# Antibody Fv variants against an OsmC family protein

Target, an OsmC family protein: MTIKKSANSKWSGDIKTGKGSISTQSGALNNQPYGFNTRFEDKPGSNPEELVAAAHSACFSMALSLALGEAGFTADNIDTKAVVSLDEVDDGFAVTHIALEVNAKIADIANEQFQALCEQTKKGCPISKLMNAEISLTANLL

Starting Fv, with heavy (H:) and light (L:) chains each numbered sequentially: VH: QVQLQESGPGLVKPSQTLSLTCSFSGFSPGTSPLNFGWIRQPSGKGLEWLAHIGWLDGKSYNPSLKSRLTISKDTSKNQVSLKITSVTAADTAVYFCAHVQQLHSALSYWGQGTLVTVSS VL: DIQMTQSTSSLSASVGDRVTITCRASQSVDKDLNWYQQKPGKAVKLLIYYSALLQSGVPSRFSGSGSGTDYTLTISSLQQEDFATYFCQQSEDEPLTFGQGTKLEIK

Predicted structure:
Amino acid sequence: MTIKKSANSKWSGDIKTGKGSISTQSGALNNQPYGFNTRFEDKPGSNPEELVAAAHSACFSMALSLALGEAGFTADNIDTKAVVSLDEVDDGFAVTHIALEVNAKIADIANEQFQALCEQTKKGCPISKLMNAEISLTANLL
Amino acid sequence: QVQLQESGPGLVKPSQTLSLTCSFSGFSPGTSPLNFGWIRQPSGKGLEWLAHIGWLDGKSYNPSLKSRLTISKDTSKNQVSLKITSVTAADTAVYFCAHVQQLHSALSYWGQGTLVTVSS
Amino acid sequence: DIQMTQSTSSLSASVGDRVTITCRASQSVDKDLNWYQQKPGKAVKLLIYYSALLQSGVPSRFSGSGSGTDYTLTISSLQQEDFATYFCQQSEDEPLTFGQGTKLEIK
Repeated sequence: MTIKKSANSKWSGDIKTGKGSISTQSGALNNQPYGFNTRFEDKPGSNPEELVAAAHSACFSMALSLALGEAGFTADNIDTKAVVSLDEVDDGFAVTHIALEVNAKIADIANEQFQALCEQTKKGCPISKLMNAEISLTANLL
Repeated sequence: QVQLQESGPGLVKPSQTLSLTCSFSGFSPGTSPLNFGWIRQPSGKGLEWLAHIGWLDGKSYNPSLKSRLTISKDTSKNQVSLKITSVTAADTAVYFCAHVQQLHSALSYWGQGTLVTVSS
Repeated sequence: DIQMTQSTSSLSASVGDRVTITCRASQSVDKDLNWYQQKPGKAVKLLIYYSALLQSGVPSRFSGSGSGTDYTLTISSLQQEDFATYFCQQSEDEPLTFGQGTKLEIK
């Protein structure tokens, strides 16, 4: 069984002055504007890198809940932050790094076990498997 | 408690299809996805992974045996099945089913195994 | 396919000994390495997963370590019930593959 989820974008104009929009199948994004200045400059707004960060942080939280369950734990709370780095490299621009930070409240787990499960999750998360970028992890047991 | 129990024919003639069933119980719905695999061990030899079936019915097979293997799962009956077509003496082994961890694919719980002998 | 090699097929030891069993992969398995215990007539038992995580219900005298291609299972003080065959297995890539086993025998 294959699970499919979709999104689309529209773009008009040249790269610097053109206007783009992003829509997702669920309607979570609905013609959300984006452009050169929201991606490469300081204008607030949607951009491809924050959408990658959203996807990765969401995936990590779900995968960690699964790993914890297999080990016999249920978290009271899992909060994951992802920061995506877009850098200029020899071949143009690349996402070079994704930094994950997770803060979790989980009864009765030793920190050593929590750290190992988070490292397993960083490796095993489907979005992590999609990435060529380096992934770093800071995991805090509250 | 988690339990897995293999069931098989014991004796199968060459060229026939070997059919195996694994009955499982004791899994908590919220803590462990129903992923299962089959492993075999010929007498005096090592363990060989055969196939895996995931909780969303995704299937994977050992490439060396893929053309002869079929794995399936019936969660309404708490059963996992494996078929091996065109068996030979090389398929004589103890066959195990096991639960598979989702993110890591470790074989967390095993059945006790069932011996299958392929002989004329 | 990733080949898993346990260079020692048989090892003799006494109750109370510290025992180390090694496993080498033909390429890095990046800590996706598991250890199992097999006794005749019994279900195979997972001991260690992801190189060093102890499976629930396994005594703390069992531990695992390693990275890259080289991994070890250690029993800090051998008990009577620990005489068995031990297998490593990698989960980094399909097909999943096992070491040939190391039989731990009473001396």

All structures and effects on binding were computed, not measured, and reflect how a structure prediction model judged each interface.

## CDR-H3 at the target helices

The first mutant carried H:L103M, at a leucine that lay against target residues Ala63, Leu66 and Ala67 (target residues carry no prefix). Its predicted interface was likely equal to that of the starting Fv, which remained the working design. Methionine kept these contacts and also reached Gly124, suggesting that either hydrophobic side chain could fit here.

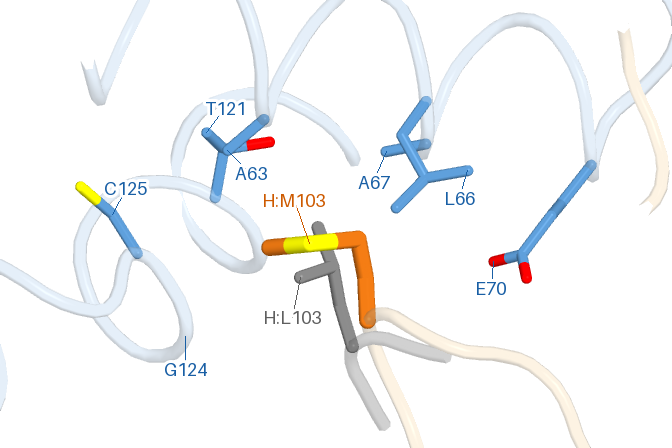
H:L103M, with the old side chain in gray, the new one in orange, and target residues including Ala63, Leu66, Ala67 and Gly124 in blue. These views use one predicted model apiece and draw its polar contacts as dashes; the text counts only contacts that most of the models share.

## CDR-L1, CDR-L2 and CDR-H2

L:V29L and L:D30T were made together in CDR-L1. L:Val29 only grazed Lys123, whereas L:Asp30 rested against it, forming a salt bridge and a backbone hydrogen bond. Predicted binding was severely impaired. No reliable pose emerged. Losing a negative charge beside the lysine was a plausible cause, although the replacements were not separated.

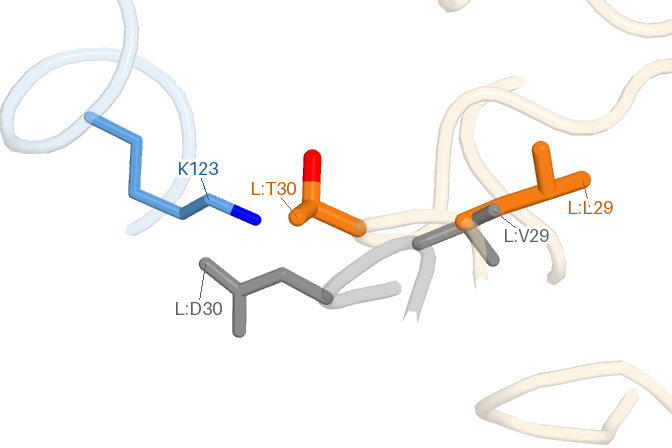
L:V29L and L:D30T beside target Lys123.

L:L53Q replaced a CDR-L2 leucine that covered Ala116 and Leu117. In sum, the prediction was a major setback. The Fv could not be placed with confidence, possibly because a polar amide was a poor partner for this nonpolar patch of helix.

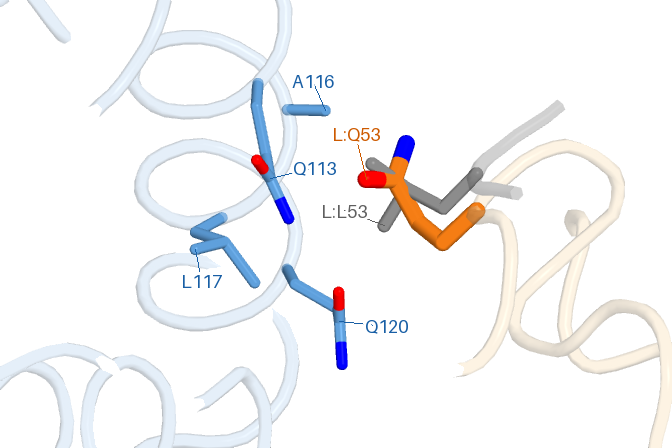
L:L53Q with target Gln113, Ala116, Leu117 and Gln120.

The next mutant combined H:L56I, at a CDR-H2 contact with Ile3, and L:D30F, at the aspartate paired with Lys123. It was classified as strongly reducing predicted affinity, and its binding geometry was uncertain. Phenylalanine cannot form the salt bridge, though the different branching of isoleucine may also have mattered.

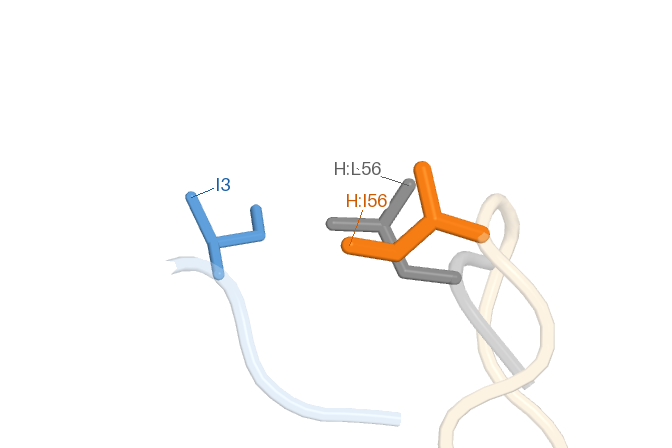
H:L56I beside target Ile3.

L:A52V altered a CDR-L2 residue with no consistent target contact. If this replacement were made, the model predicted, binding would probably improve, and it entered the working design. Valine brushed Ala116, while H:His104 gained a hydrogen bond to the Gln120 backbone. So faint a direct contact suggested that the benefit came partly from a shift in how the Fv sat.

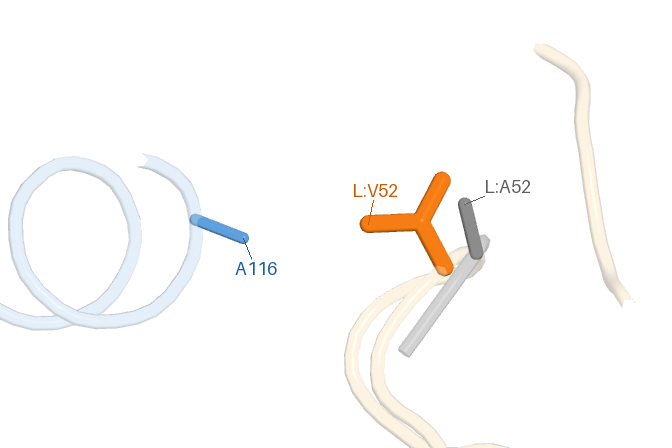
L:A52V beside target Ala116.

## The surface around target Gln120

H:L103M was then paired with H:H104Q. In the working design, H:Leu103 touched Ala63 and Leu66, and H:His104 lay against Gln120, hydrogen bonding to its side chain and backbone. What the pair produced was tighter predicted binding, and both were kept. Methionine added Ala67, Gly124 and a backbone hydrogen bond to Glu70, while glutamine only skimmed Gln120. Because methionine alone had been neutral in the starting Fv, the gain may have depended on removing the histidine or on the combination.

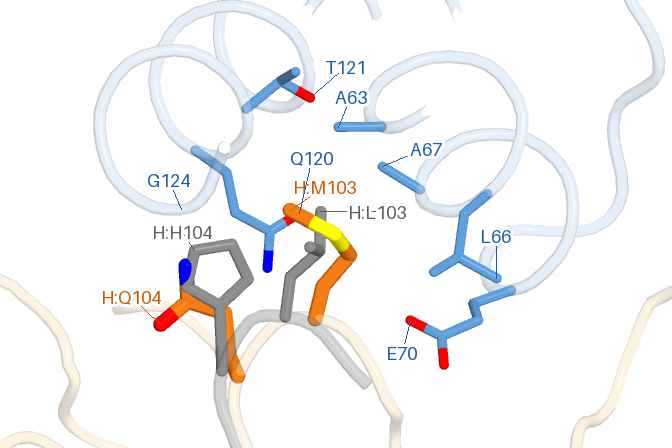
H:L103M and H:H104Q with target Ala63, Leu66, Ala67, Glu70, Gln120 and Gly124.

L:D30Y and L:Y50R replaced, respectively, a salt-bridge partner of Lys123 and a tyrosine lying across Glu119 and Gln120. The predicted interface was likely far worse than that of the working design. No dependable pose was found. Removing an acid and adding a base may both have been unfavorable near Lys123.

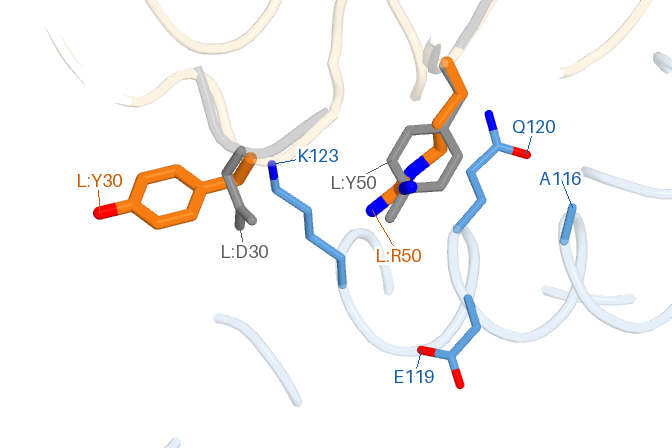
L:D30Y and L:Y50R, laid onto the earlier design's pose, with target Ala116, Glu119, Gln120 and Lys123.

L:Y50F and L:L53T together changed the CDR-L2 side chains covering Glu119, Gln120, Ala116 and Leu117. Binding was predicted to be greatly impaired. Phenylalanine touched Gln120 and Lys123 but left Glu119, and threonine scarcely reached Ala116 and Gln120. Poorer coverage of the nonpolar patch was a likely factor, but the missing tyrosine hydroxyl could have contributed.

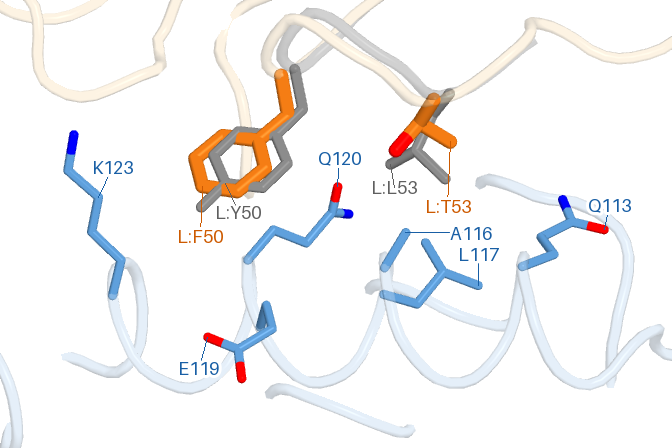
L:Y50F and L:L53T with target Ala116, Leu117, Glu119, Gln120 and Lys123.

L:Y50L changed only the tyrosine over Glu119 and Gln120. The computed result amounted to a setback. Leucine retained Gln120 alone, and new hydrogen bonds elsewhere (the H:Met103 backbone and L:Asp32 to Gln120, L:Tyr49 to Gln113) did not compensate. The longer, flat tyrosine probably spanned this stretch of helix better.

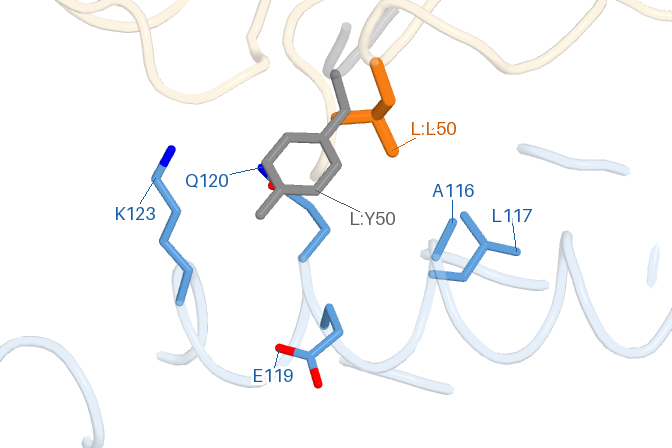
L:Y50L with target Ala116, Leu117, Glu119, Gln120 and Lys123.

A triple mutant carried H:Q101N, L:D32M and L:Y50E. H:Gln101 had rested on Glu70, L:Asp32 had formed a salt bridge with Lys123, and L:Tyr50 had covered Glu119 and Gln120. The prediction classed it as strongly affinity-reducing. Without a trustworthy pose the cause remained open, but the lost charge pair and a new acid near Glu119 were both candidates.

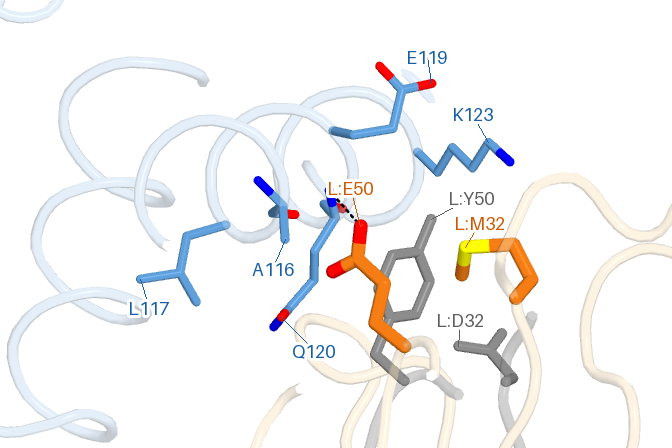
L:D32M and L:Y50E near target Glu119, Gln120 and Lys123.

H:Q104Y replaced the glutamine that lightly touched Gln120. If it were made, binding would be expected to be badly compromised. Tyrosine made fuller contact with Gln120, but L:Tyr50 lost Glu119. A bulky ring here may have disturbed the neighboring light-chain fit.

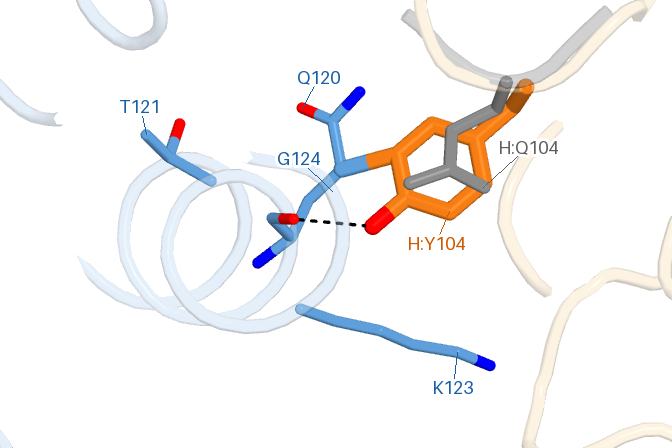
H:Q104Y with target Gln120, Thr121, Lys123 and Gly124.

## CDR-H3 and neighboring loops between target Glu70 and Gln120

H:Q102E, H:M103L and L:E92Y were introduced together. H:Gln102 had touched Leu66, and H:Met103 had touched Ala63, Leu66, Ala67 and Gly124. Both backbones had hydrogen bonded to Glu70, and L:Glu92 had formed a salt bridge with Lys123. The combination produced weaker predicted binding. H:Glu102 preserved the glutamine's contacts, but H:Leu103 lost Gly124 and the Glu70 bond, and L:Tyr92 found no stable partner, although H:Gln104 gained a hydrogen bond to Gln120. The lost salt bridge, leucine's shorter reach or added negative charge near Glu70 could each have been responsible.

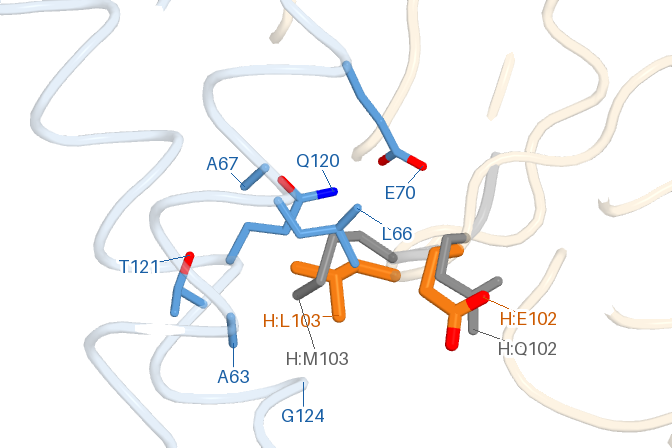
H:Q102E and H:M103L with target Ala63, Leu66, Ala67, Glu70 and Gly124.

The next mutant combined H:Q101F, H:Q104S and L:S51A. H:Gln101 had lain against Glu70, H:Gln104 had grazed Gln120, and L:Ser51 had made no lasting contact. The modelled interface was likely better than that of the working design, and all three were carried forward. Phenylalanine still met Glu70, serine still grazed Gln120, and alanine had no steady partner, so the contacts did not explain the gain.

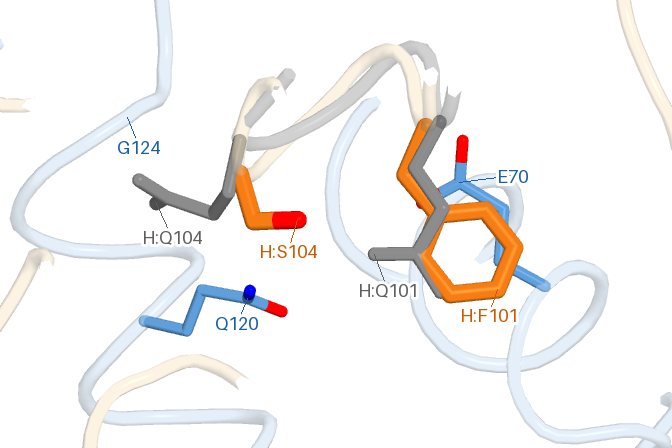
H:Q101F and H:Q104S with target Glu70, Gln120 and Gly124.

H:S104G removed a side chain in marginal contact with Gln120. Predicted binding improved, and glycine joined the working design. Its own contact remained marginal, but H:Ser32 now touched and hydrogen bonded to Glu70, and H:Met103 recovered a backbone hydrogen bond to Glu70 while leaving Leu66. The small size or backbone freedom of glycine may have let the heavy-chain loops settle around Glu70.

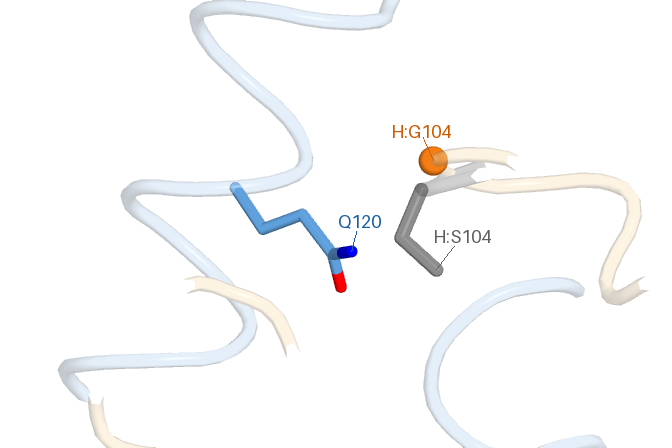
H:S104G beside target Gln120.

H:F101Y and L:Y50N changed the ring resting on Glu70 and the ring spanning Glu119 and Gln120. Overall, this was a predicted setback. H:Tyr101 kept its contact and added a hydrogen bond to the Glu70 backbone, but L:Asn50 reached only Gln120, and L:Ser56 lost a hydrogen bond to the Ala71 backbone. The loss of Glu119 echoed L:Y50L and pointed tentatively to the light-chain replacement.

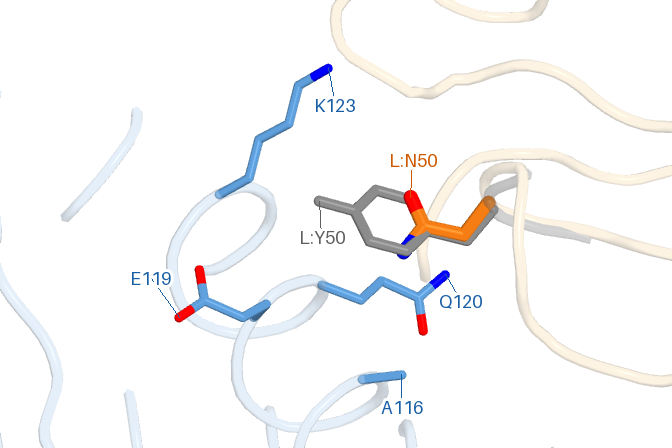
L:Y50N with target Ala116, Glu119, Gln120 and Lys123.

H:S32R and L:L53T replaced the CDR-H1 serine bonded to Glu70 and the leucine over Ala116 and Leu117. The mutant was classified as sharply lowering predicted affinity. Despite its complementary charge, arginine hardly touched Glu70. Threonine only brushed Ala116, and the L:Ser56 bond to Ala71 was again lost. Poorer fit at either replaced position could have accounted for the result.

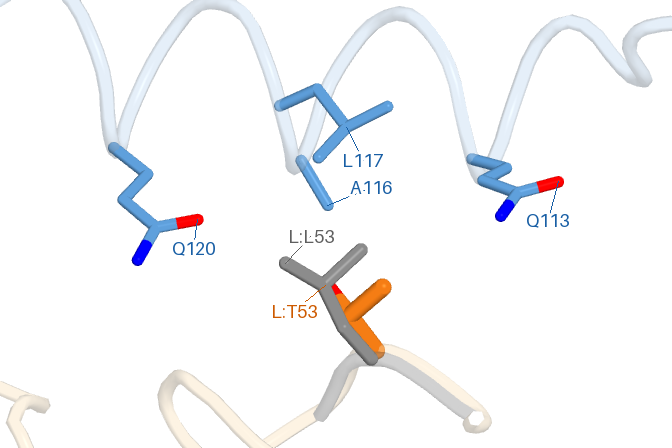
L:L53T with target Gln113, Ala116, Leu117 and Gln120.

## The whole interface

The best design carried H:Q101F, H:L103M, H:H104G, L:S51A and L:A52V relative to the starting Fv. Its interface was modelled with confidence, and its predicted binding was far better than at the start.

Final sequence: VH: QVQLQESGPGLVKPSQTLSLTCSFSGFSPGTSPLNFGWIRQPSGKGLEWLAHIGWLDGKSYNPSLKSRLTISKDTSKNQVSLKITSVTAADTAVYFCAHVFQMGSALSYWGQGTLVTVSS VL: DIQMTQSTSSLSASVGDRVTITCRASQSVDKDLNWYQQKPGKAVKLLIYYAVLLQSGVPSRFSGSGSGTDYTLTISSLQQEDFATYFCQQSEDEPLTFGQGTKLEIK

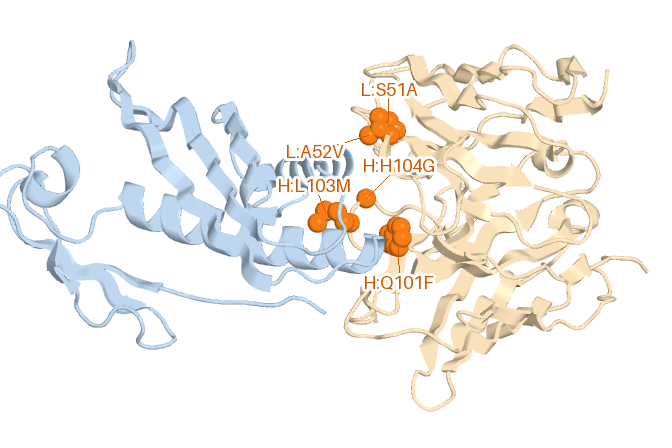
The final complex, with the target in pale blue, the binder in pale orange and side chains that differ from the start as orange spheres.

In the light chain, the predictions favored acidic L:Asp30, L:Asp32 and L:Glu92 around target Lys123, although these were only replaced alongside other residues. They also favored L:Tyr50 across Glu119 and Gln120, hydrophobic L:Leu53 on Ala116 and Leu117, and L:Val52 at the edge of that patch.

In the heavy chain, the favored arrangement placed the flexible, nonpolar H:Met103 between Ala63 and Ala67 on one side and Gln120 and Gly124 on the other, followed by the minimal H:Gly104. Glu70 was held without a salt bridge, by contact with H:Phe101 and hydrogen bonds from H:Ser32 and the loop backbones. H:Pro33 and H:Gln102 covered Leu66, and H:Leu56 covered Ile3.

The predictions argued against removing the acids around Lys123, making L:Leu53 polar, exchanging L:Tyr50 for a side chain that missed Glu119, or putting a ring as large as tyrosine at heavy-chain position 104.